# Tuning a two-helix minibinder against a GRF-like zinc ribbon protein

A phenylalanine stands out on a helix near the end of the target chain, with leucines on one side and an arginine next door. The target is a GRF-like zinc ribbon domain-containing protein from Penicillium, and the binder is an 83-residue pair of helices. All structures and outcomes here are computed predictions, plausible but unverified by measurement.

Target sequence: MHIHTGIVPLAPAPDTGPNCMRCGKPSDEFVTETSNRNNNEGRPYFKCVPCNKFLVFNDTRGNDPDNPACSCGVSSKRQAAGHYRQVPRGVHYVCRLGRCNFYVPQMGNTGRQVSLEDVEEELLQLLVRFCVI

Starting binder: QEEEELEEEEEELEEEIKELRKFFKMLQRYIKKLKKSGGSDKDVFDFVLKAYRRVRRQLEELKRALAEVKKKLKKEEEEEEEQ

The predicted pose of the binder on its target:
């Protein structure tokens, strides 16, 4: 099910794979495996094969136009980190084009990064469905 | 043919509105849960509340679109009855 395109504007996916920031070579597109446990199963993404480096997801998830701008000058992509990061399931922003190393944690009013680790799966699925993350 | 497309759009909009209402219901339950658990979840609450406001804005837009589709369908029915 998709959102009616004229009602909820999300910033666009990159559509064209970025060149790797490290080696300059074109990236290749892959699909996240169904065994993924971070709510990313089935997502297309671009990866630099020579550097073995994930670059960016190729979709509009998290692409709120009001997100902070990355170093490229465009609105960023909101994501939740994996379970084994320093802040498990920490909310953060990255370049939605995969063209810069922008990384900004979503800080809460308490001065800590927002973590979705303890959020119920049903609510997580709704956040995903509405492209919050 | 145009009426069929409008009926399909109406069904899509109604389904999206139904899903948004499910989201609002989940947020209410989560808010009550957070009030009981204390302040450690305040940052998550504020984050989810921002998502709620964005989704509420979406709901208002979807309701306007649905009203417009229904208006067009009523006009089509009136034209058919006149024939």
């Amino acid at each position: 099910m998709h959102i009616h395109t004229g009602i909820v504007p999300l910033a666009p996916a990159p559509d064209t794979g970025p060149n790797c920031m490290r080696c300059g070579k074109p990236s290749d597109e892959f699909v996240t495996e169904t065994s993924n446990r971070n709510n990313n199963e089935g997502r297309p993404y671009f990866k630099c094969v020579p550097c073995n480096k994930f670059l960016v997801f190729n979709d509009t998830r998290g692409n709120d136009p009001d997100n902070p701008a990355c170093s490229c000058g465009v609105s960023s992509k909101r994501q939740a980190a994996g379970h084994y990061r320093q802040v498990p399931r920490g909310v953060h922003y990255v370049c939605r084009l995969g063209r810069c190393n922008f990384y900004v944690p979503q800080m809460g009013n308490t001065g800590r990064q927002v973590s979705l680790e303890d959020v119920e799966e049903e609510l997580l699925q709704l956040l995903v469905r509405f492209c919050v993350i | 043919q145009e009426e069929e497309e409008l009926e399909e759009e109406e069904e899509e909009l109604e389904e999206e509105i139904k899903e948004l209402r499910k989201f609002f219901k989940m947020l209410q339950r989560y808010i009550k849960k957070l009030k009981k658990s204390g302040g450690s979840d305040k940052d998550v609450f504020d984050f989810v509340l921002k998502a709620y406001r964005r989704v509420r804005r979406q709901l208002e837009e979807l309701k306007r679109a649905l009203a417009e589709v229904k208006k067009k369908l009523k006009k089509e029915e009136e034209e058919e009855e006149e024939q």

Initially, the binder's first helix lays Leu20, Phe23, Met26 and Tyr30 along the target helix bearing Leu123, Leu126 and that phenylalanine, Phe130. On its second helix, Asp43 meets the target's Gly108–Thr110 loop, Phe47 rests in a largely hydrophobic patch, and Arg54 pairs with target Asp64. Each round mutates the parent sequence, meaning the best binder so far.

## Round 1

There is reason to expect that changing glutamate 16 to serine, phenylalanine 23 to glycine, lysine 33 to tyrosine and leucine 62 to phenylalanine makes binding neither stronger nor weaker. Gly23 only grazes target Leu126 and Phe130, and Tyr33 gives up a salt bridge to target Glu120. A new bridge from binder Asp41 to target Arg112 may compensate. The parent sequence stays.

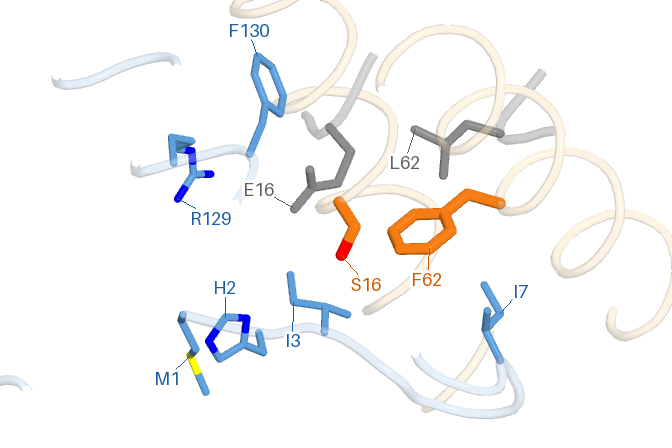
Glutamate 16 to serine and leucine 62 to phenylalanine, with old side chains gray, new ones orange and target residues, including Ile3 and Ile7, blue. Here and below, any dashes link polar atoms that lie close in one sampled model; the discussion ignores those that don't recur across predictions.

## Round 2

With glutamate 19 to aspartate, phenylalanine 23 to leucine and glutamine 58 to methionine, predicted affinity improves. Glu19 only brushes target Phe130, whereas Asp19 lies against it and forms a salt bridge with target Arg129. Leu23 adds target Leu127 to its position's contacts, and Met58 adds target Phe130. A snugger fit around that ring plausibly helps, though no single mutation can take the credit. All three are carried forward.

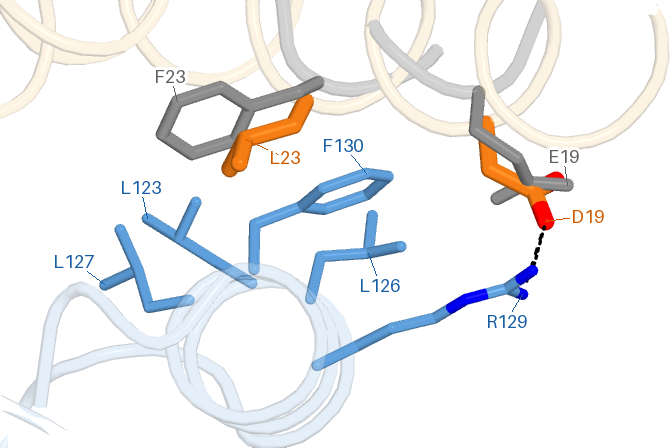
Phenylalanine 23 to leucine and glutamate 19 to aspartate, with target Leu127, Arg129 and Phe130.

## Round 3

Under valine 44 to lysine, glutamate 61 to asparagine and lysine 71 to alanine, modelled affinity hardly moves. Lys44 settles against target Val119, Asn61 adds a hydrogen bond to the backbone of target Ile7, and position 71 remains outside the interface. The parent sequence is kept.

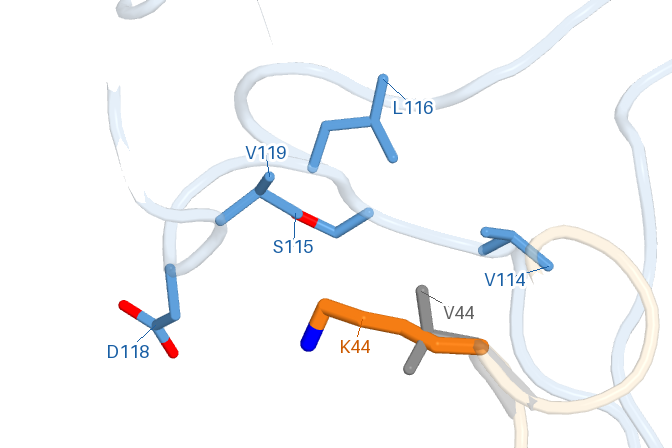
Valine 44 to lysine, with target Val114, Leu116 and Val119.

## Round 4

Change leucine 23 to methionine, valine 44 to threonine and arginine 54 to tyrosine, and the binder is predicted to end up much weaker. Uncharged Tyr54 cannot keep the salt bridge to target Asp64, and Met23 loses touch with target Phe130. Either loss could outweigh Thr44's new hydrogen bond to the target backbone. These mutations are dropped.

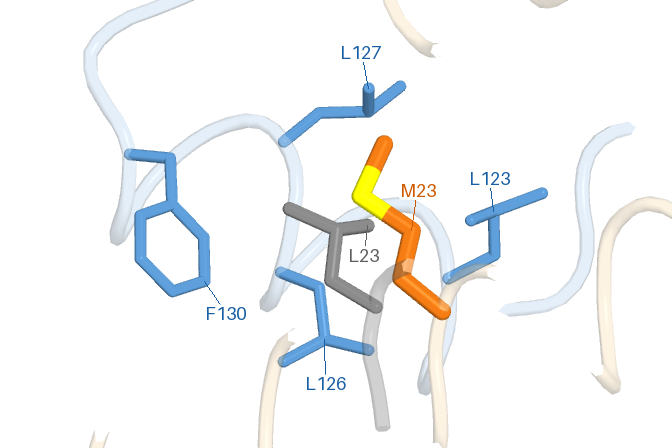
Leucine 23 to methionine, with target Leu126, Leu127 and Phe130.

## Round 5

We can expect lysine 42 to methionine, aspartate 43 to glutamate and arginine 54 to lysine to leave binding about the same. Glu43 still hydrogen-bonds to target Thr110, trading backbone bonds for a salt bridge with target Arg112. Lys54 still pairs with target Asp64, while Met42 makes no lasting contact. Preserving the charges at 43 and 54 seems sufficient here. The parent sequence stands.

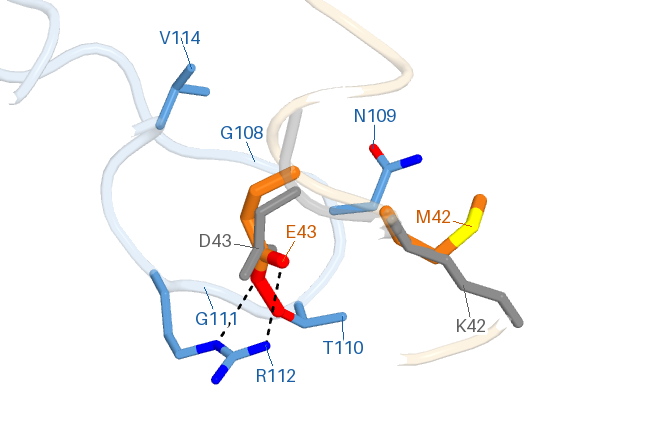
Aspartate 43 to glutamate and lysine 42 to methionine, with target Asn109, Thr110 and Arg112.

## Round 6

For glutamate 12 to arginine, glutamate 16 to aspartate, lysine 42 to methionine and lysine 50 to glutamate, computed affinity is improved. Position 16 exchanges a hydrogen bond with target His4 for a salt bridge with target Arg129. The charge reversal at 50 turns a marginal contact into a bridge with target Arg78. Arg12 and Met42 make little or no contact, so matching acids to arginines is the likeliest explanation, though it is not isolated. All four join the parent sequence.

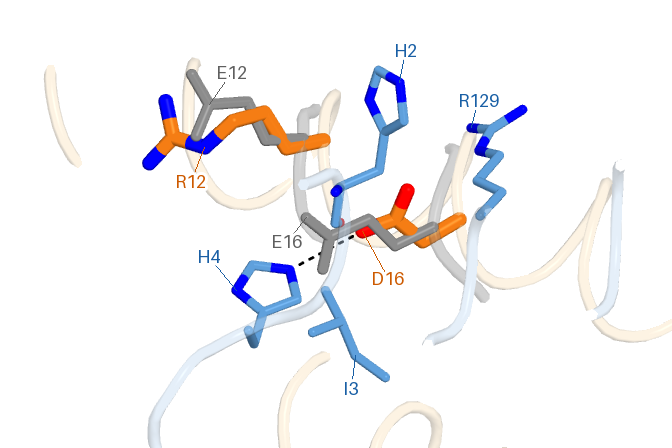
Glutamate 16 to aspartate and glutamate 12 to arginine, with target His2, His4 and Arg129.

## Round 7

Under aspartate 16 to asparagine, methionine 42 to glutamine, aspartate 43 to glutamate and arginine 54 to lysine, predicted affinity holds steady. Asn16 retains target Arg129 through a hydrogen bond, while Glu43 and Lys54 pair with target Arg112 and Asp64. Similar polar interactions apparently stand in for the old ones. Nothing is carried forward.

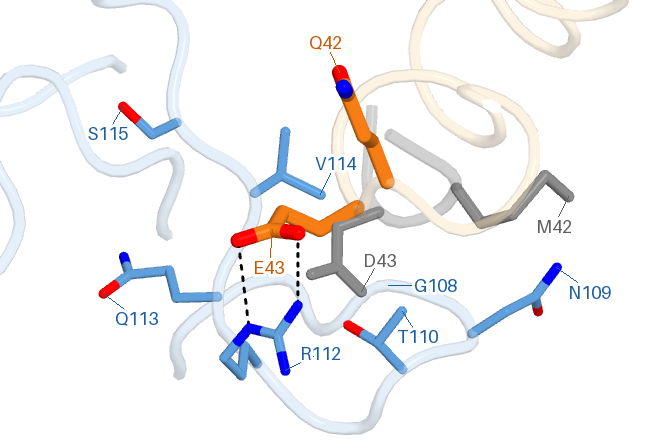
Aspartate 43 to glutamate and methionine 42 to glutamine, with target Thr110, Arg112 and Val114.

## Round 8

Mutate tyrosine 30 to histidine, aspartate 43 to glutamate and arginine 54 to valine, and modelled binding becomes far weaker. The binder shifts, His30 leaves target Val119, and Val54 cannot reproduce arginine's hydrogen bond to the backbone of target Cys131. Because Glu43 is tolerated in earlier rounds, suspicion falls on positions 30 and 54. The parent sequence remains.

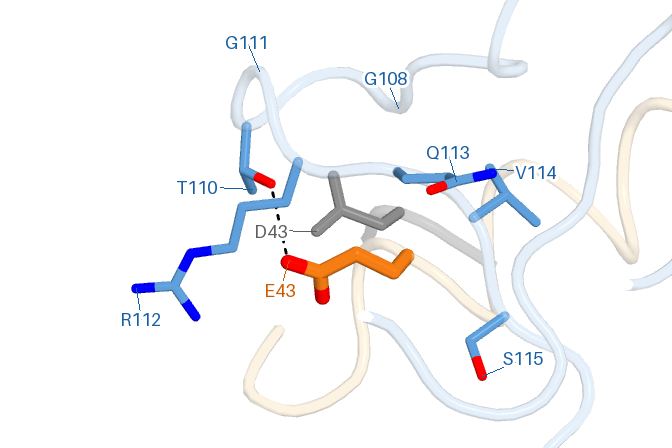
Aspartate 43 to glutamate, with target Thr110, Arg112 and Gln113.

## Round 9

There is reason to expect that leucine 20 to glutamate, tyrosine 30 to isoleucine, aspartate 43 to glutamine and glutamate 50 to aspartate make binding much weaker. Charged Glu20 abandons target Phe130, Ile30 barely reaches the target helix, Gln43 leaves target Asn109 and Thr110, and the shorter Asp50 loses target Arg78. The binder also moves, so no one loss can be blamed. The set is discarded.

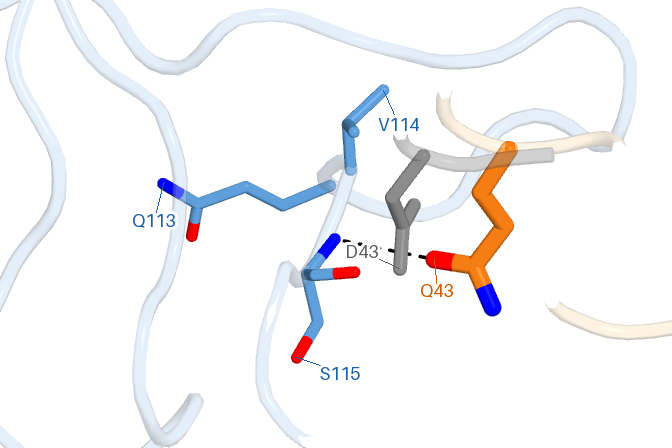
Aspartate 43 to glutamine, with target Gln113 to Ser115 and the old binder overlaid on the new pose.

## Round 10

With aspartate 43 to glutamate, arginine 54 to lysine, valine 55 to alanine and glutamate 61 to asparagine, predicted affinity is essentially unaltered. Glu43 bonds to target Thr110, and Lys54 pairs with target Asp64. Ala55 and Asn61 let go of target Val132 and Ile7, suggesting that those contacts contribute little. The parent sequence is unchanged.

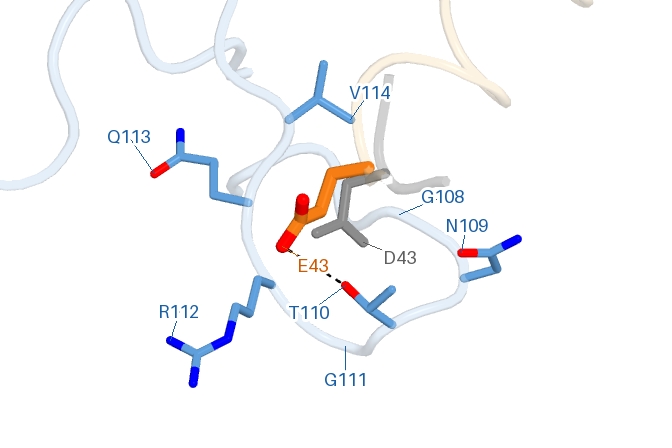
Aspartate 43 to glutamate, with target Gly108, Thr110 and Val114.

## Round 11

Under aspartate 46 to glycine, glutamate 61 to asparagine and glutamate 82 to alanine, computed affinity stays level. Gly46 forfeits a seemingly dispensable hydrogen bond to target Asn109. Asn61 replaces packing against target Ile7 with a bond to its backbone, and position 82 makes no contact either way. None is retained.

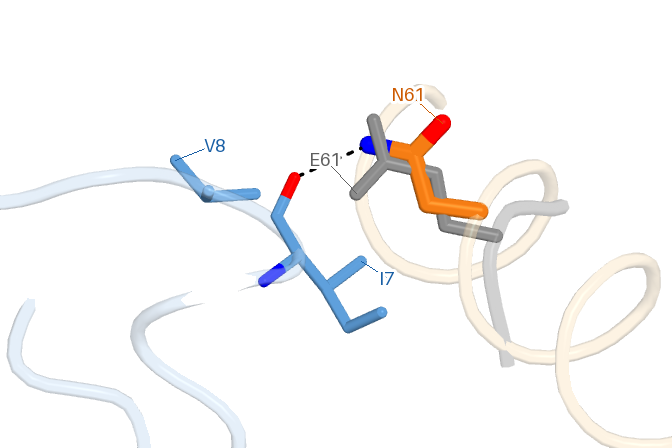
Glutamate 61 to asparagine, with target Ile7 and Val8.

## Round 12

Change leucine 20 to tyrosine, aspartate 43 to histidine, valine 44 to tryptophan and glutamate 61 to valine, and the prediction is a far weaker binder. Tyr20 still meets target Phe130, but His43 loses the hydrogen bonds to target Asn109 and Thr110. The binder shifts, separating its Asp16 and Asp19 from target Arg129. Added bulk, the missing acid or both may be responsible. The parent sequence stays.

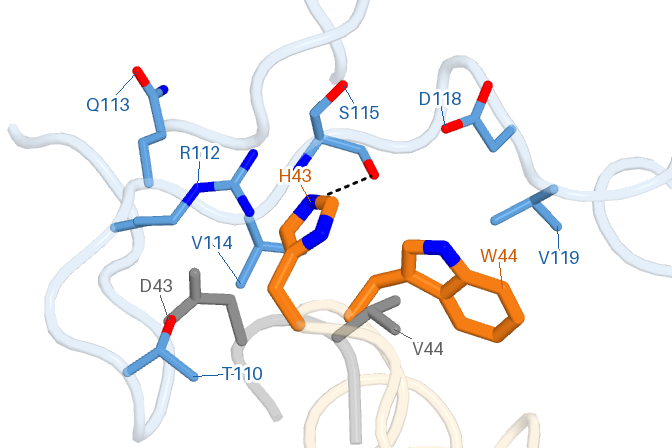
Aspartate 43 to histidine and valine 44 to tryptophan, with target Arg112, Ser115 and Val119.

## Round 13

We can expect lysine 22 to alanine, arginine 54 to lysine and leucine 62 to lysine to weaken binding. Ala22 loses both a salt bridge to target Glu122 and packing against target Leu126. Since Lys54 is tolerated elsewhere, that uncompensated loss is a plausible cause, although Lys62, now skimming target Ile3 and Thr5, may contribute. The mutations are set aside.

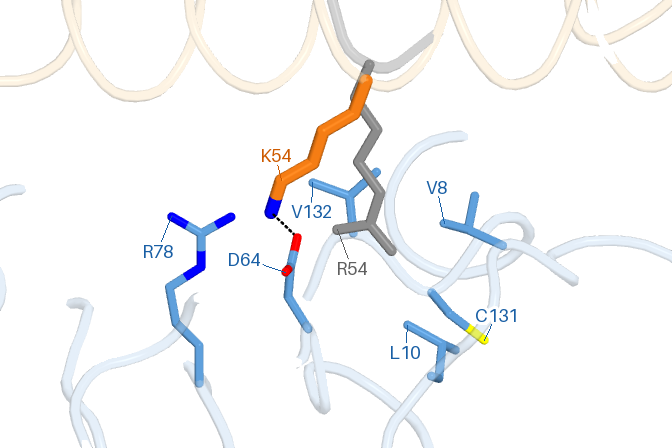
Arginine 54 to lysine, with target Asp64, Arg78 and Cys131.

## Round 14

For lysine 22 to aspartate, leucine 23 to methionine, valine 44 to leucine and phenylalanine 47 to tyrosine, modelled affinity is about the same. The binder repositions, losing position 22's contacts and the bridges to target Arg129. However, Leu44 nestles against target Val119 and Leu123, while Tyr47 packs more broadly and hydrogen-bonds to target Gln106. These gains may offset the losses. The parent sequence is kept.

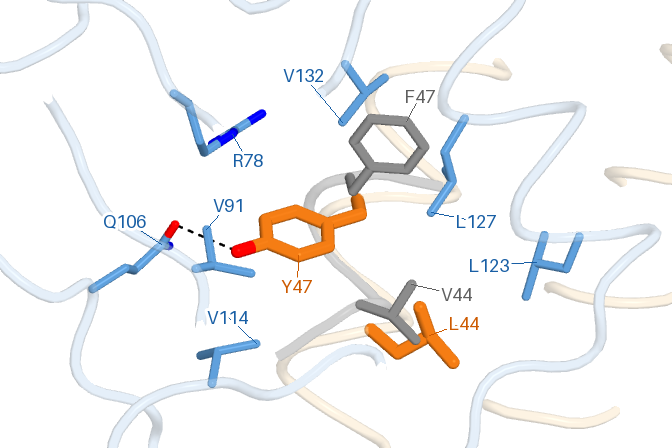
Phenylalanine 47 to tyrosine and valine 44 to leucine, with target Gln106 and Leu123 and the old binder overlaid on the new pose.

## Round 15

Under leucine 13 to isoleucine, leucine 20 to valine, alanine 51 to leucine and arginine 54 to proline, predicted affinity falls sharply. Val20 and Leu51 keep their positions' partners, but Pro54 loses target Cys131 and Val132, and binder Glu50 parts from target Arg78. Proline also lacks the backbone hydrogen that a helix relies on, making it the leading suspect. Nothing is carried forward.

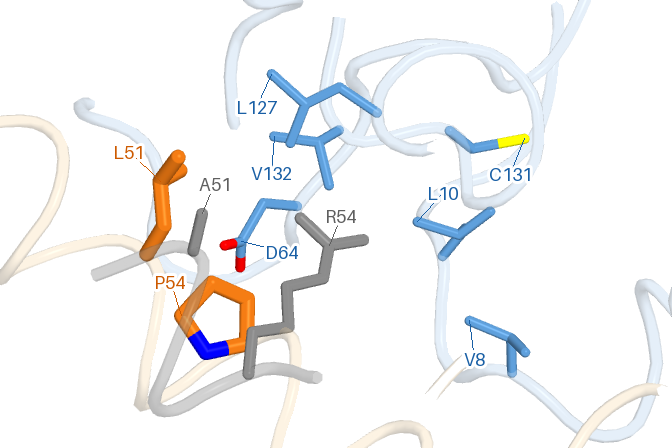
Arginine 54 to proline and alanine 51 to leucine, with target Asp64, Cys131 and Val132.

## Round 16

Mutate glutamate 9 to methionine, leucine 20 to phenylalanine and aspartate 43 to glutamine, and the binder is predicted to end up much weaker. Met9 finds target Met1 and Phe20 keeps target Phe130, but Gln43 leaves target Asn109 and Thr110. The binder shifts, breaking salt bridges from its Asp16 and Lys22. As in round 12, a larger residue at 20 accompanies the lost acid at 43, so their effects cannot be separated. The parent sequence stands.

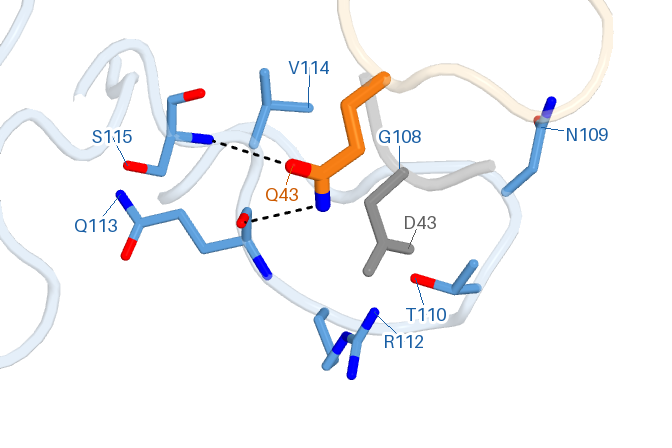
Aspartate 43 to glutamine, with target Asn109, Thr110 and Gln113.

## What this target wants from a binder

The best design combines the mutations of rounds 2 and 6. It is predicted to bind far better than the starting binder, and its interface is modelled with confidence.

Final binder: QEEEELEEEEERLEEDIKDLRKLFKMLQRYIKKLKKSGGSDMDVFDFVLEAYRRVRRMLEELKRALAEVKKKLKKEEEEEEEQ

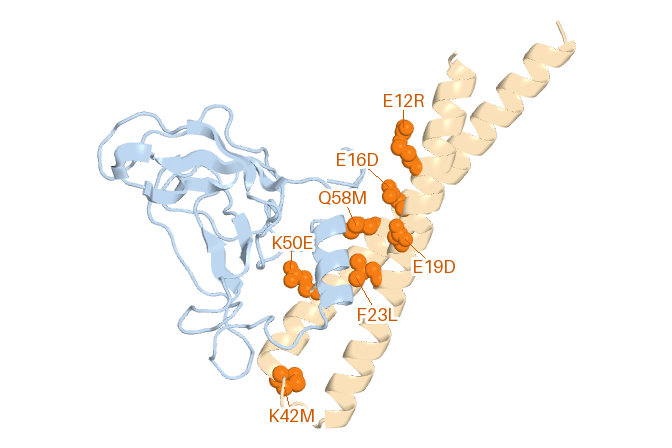
The final complex, with the target pale blue, the binder pale orange and side chains that differ from the start as orange spheres.

On the binder's first helix, the predictions favor a hydrophobic stripe of Leu20, Leu23, Met26, Leu27 and Tyr30 against the target helix, with Met58 reaching Phe130 from the binder's second helix. Complementary charges border it: Asp16 and Asp19 for target Arg129, and Lys22 for target Glu122. Extra packing elsewhere may be able to replace these bridges.

On the second helix, they favor an acid at 43 for the target's loop around Thr110, an aromatic ring at 47, glutamate at 50 for target Arg78, and arginine or lysine at 54. Positions 42, 46, 55 and 61 appear more forgiving.

The predictions argue against removing the acid at 43 or the long, basic side chain at 54, since every large drop includes one of those changes, always alongside others. Replacing Leu20 also looks risky, though it is never tested apart from them.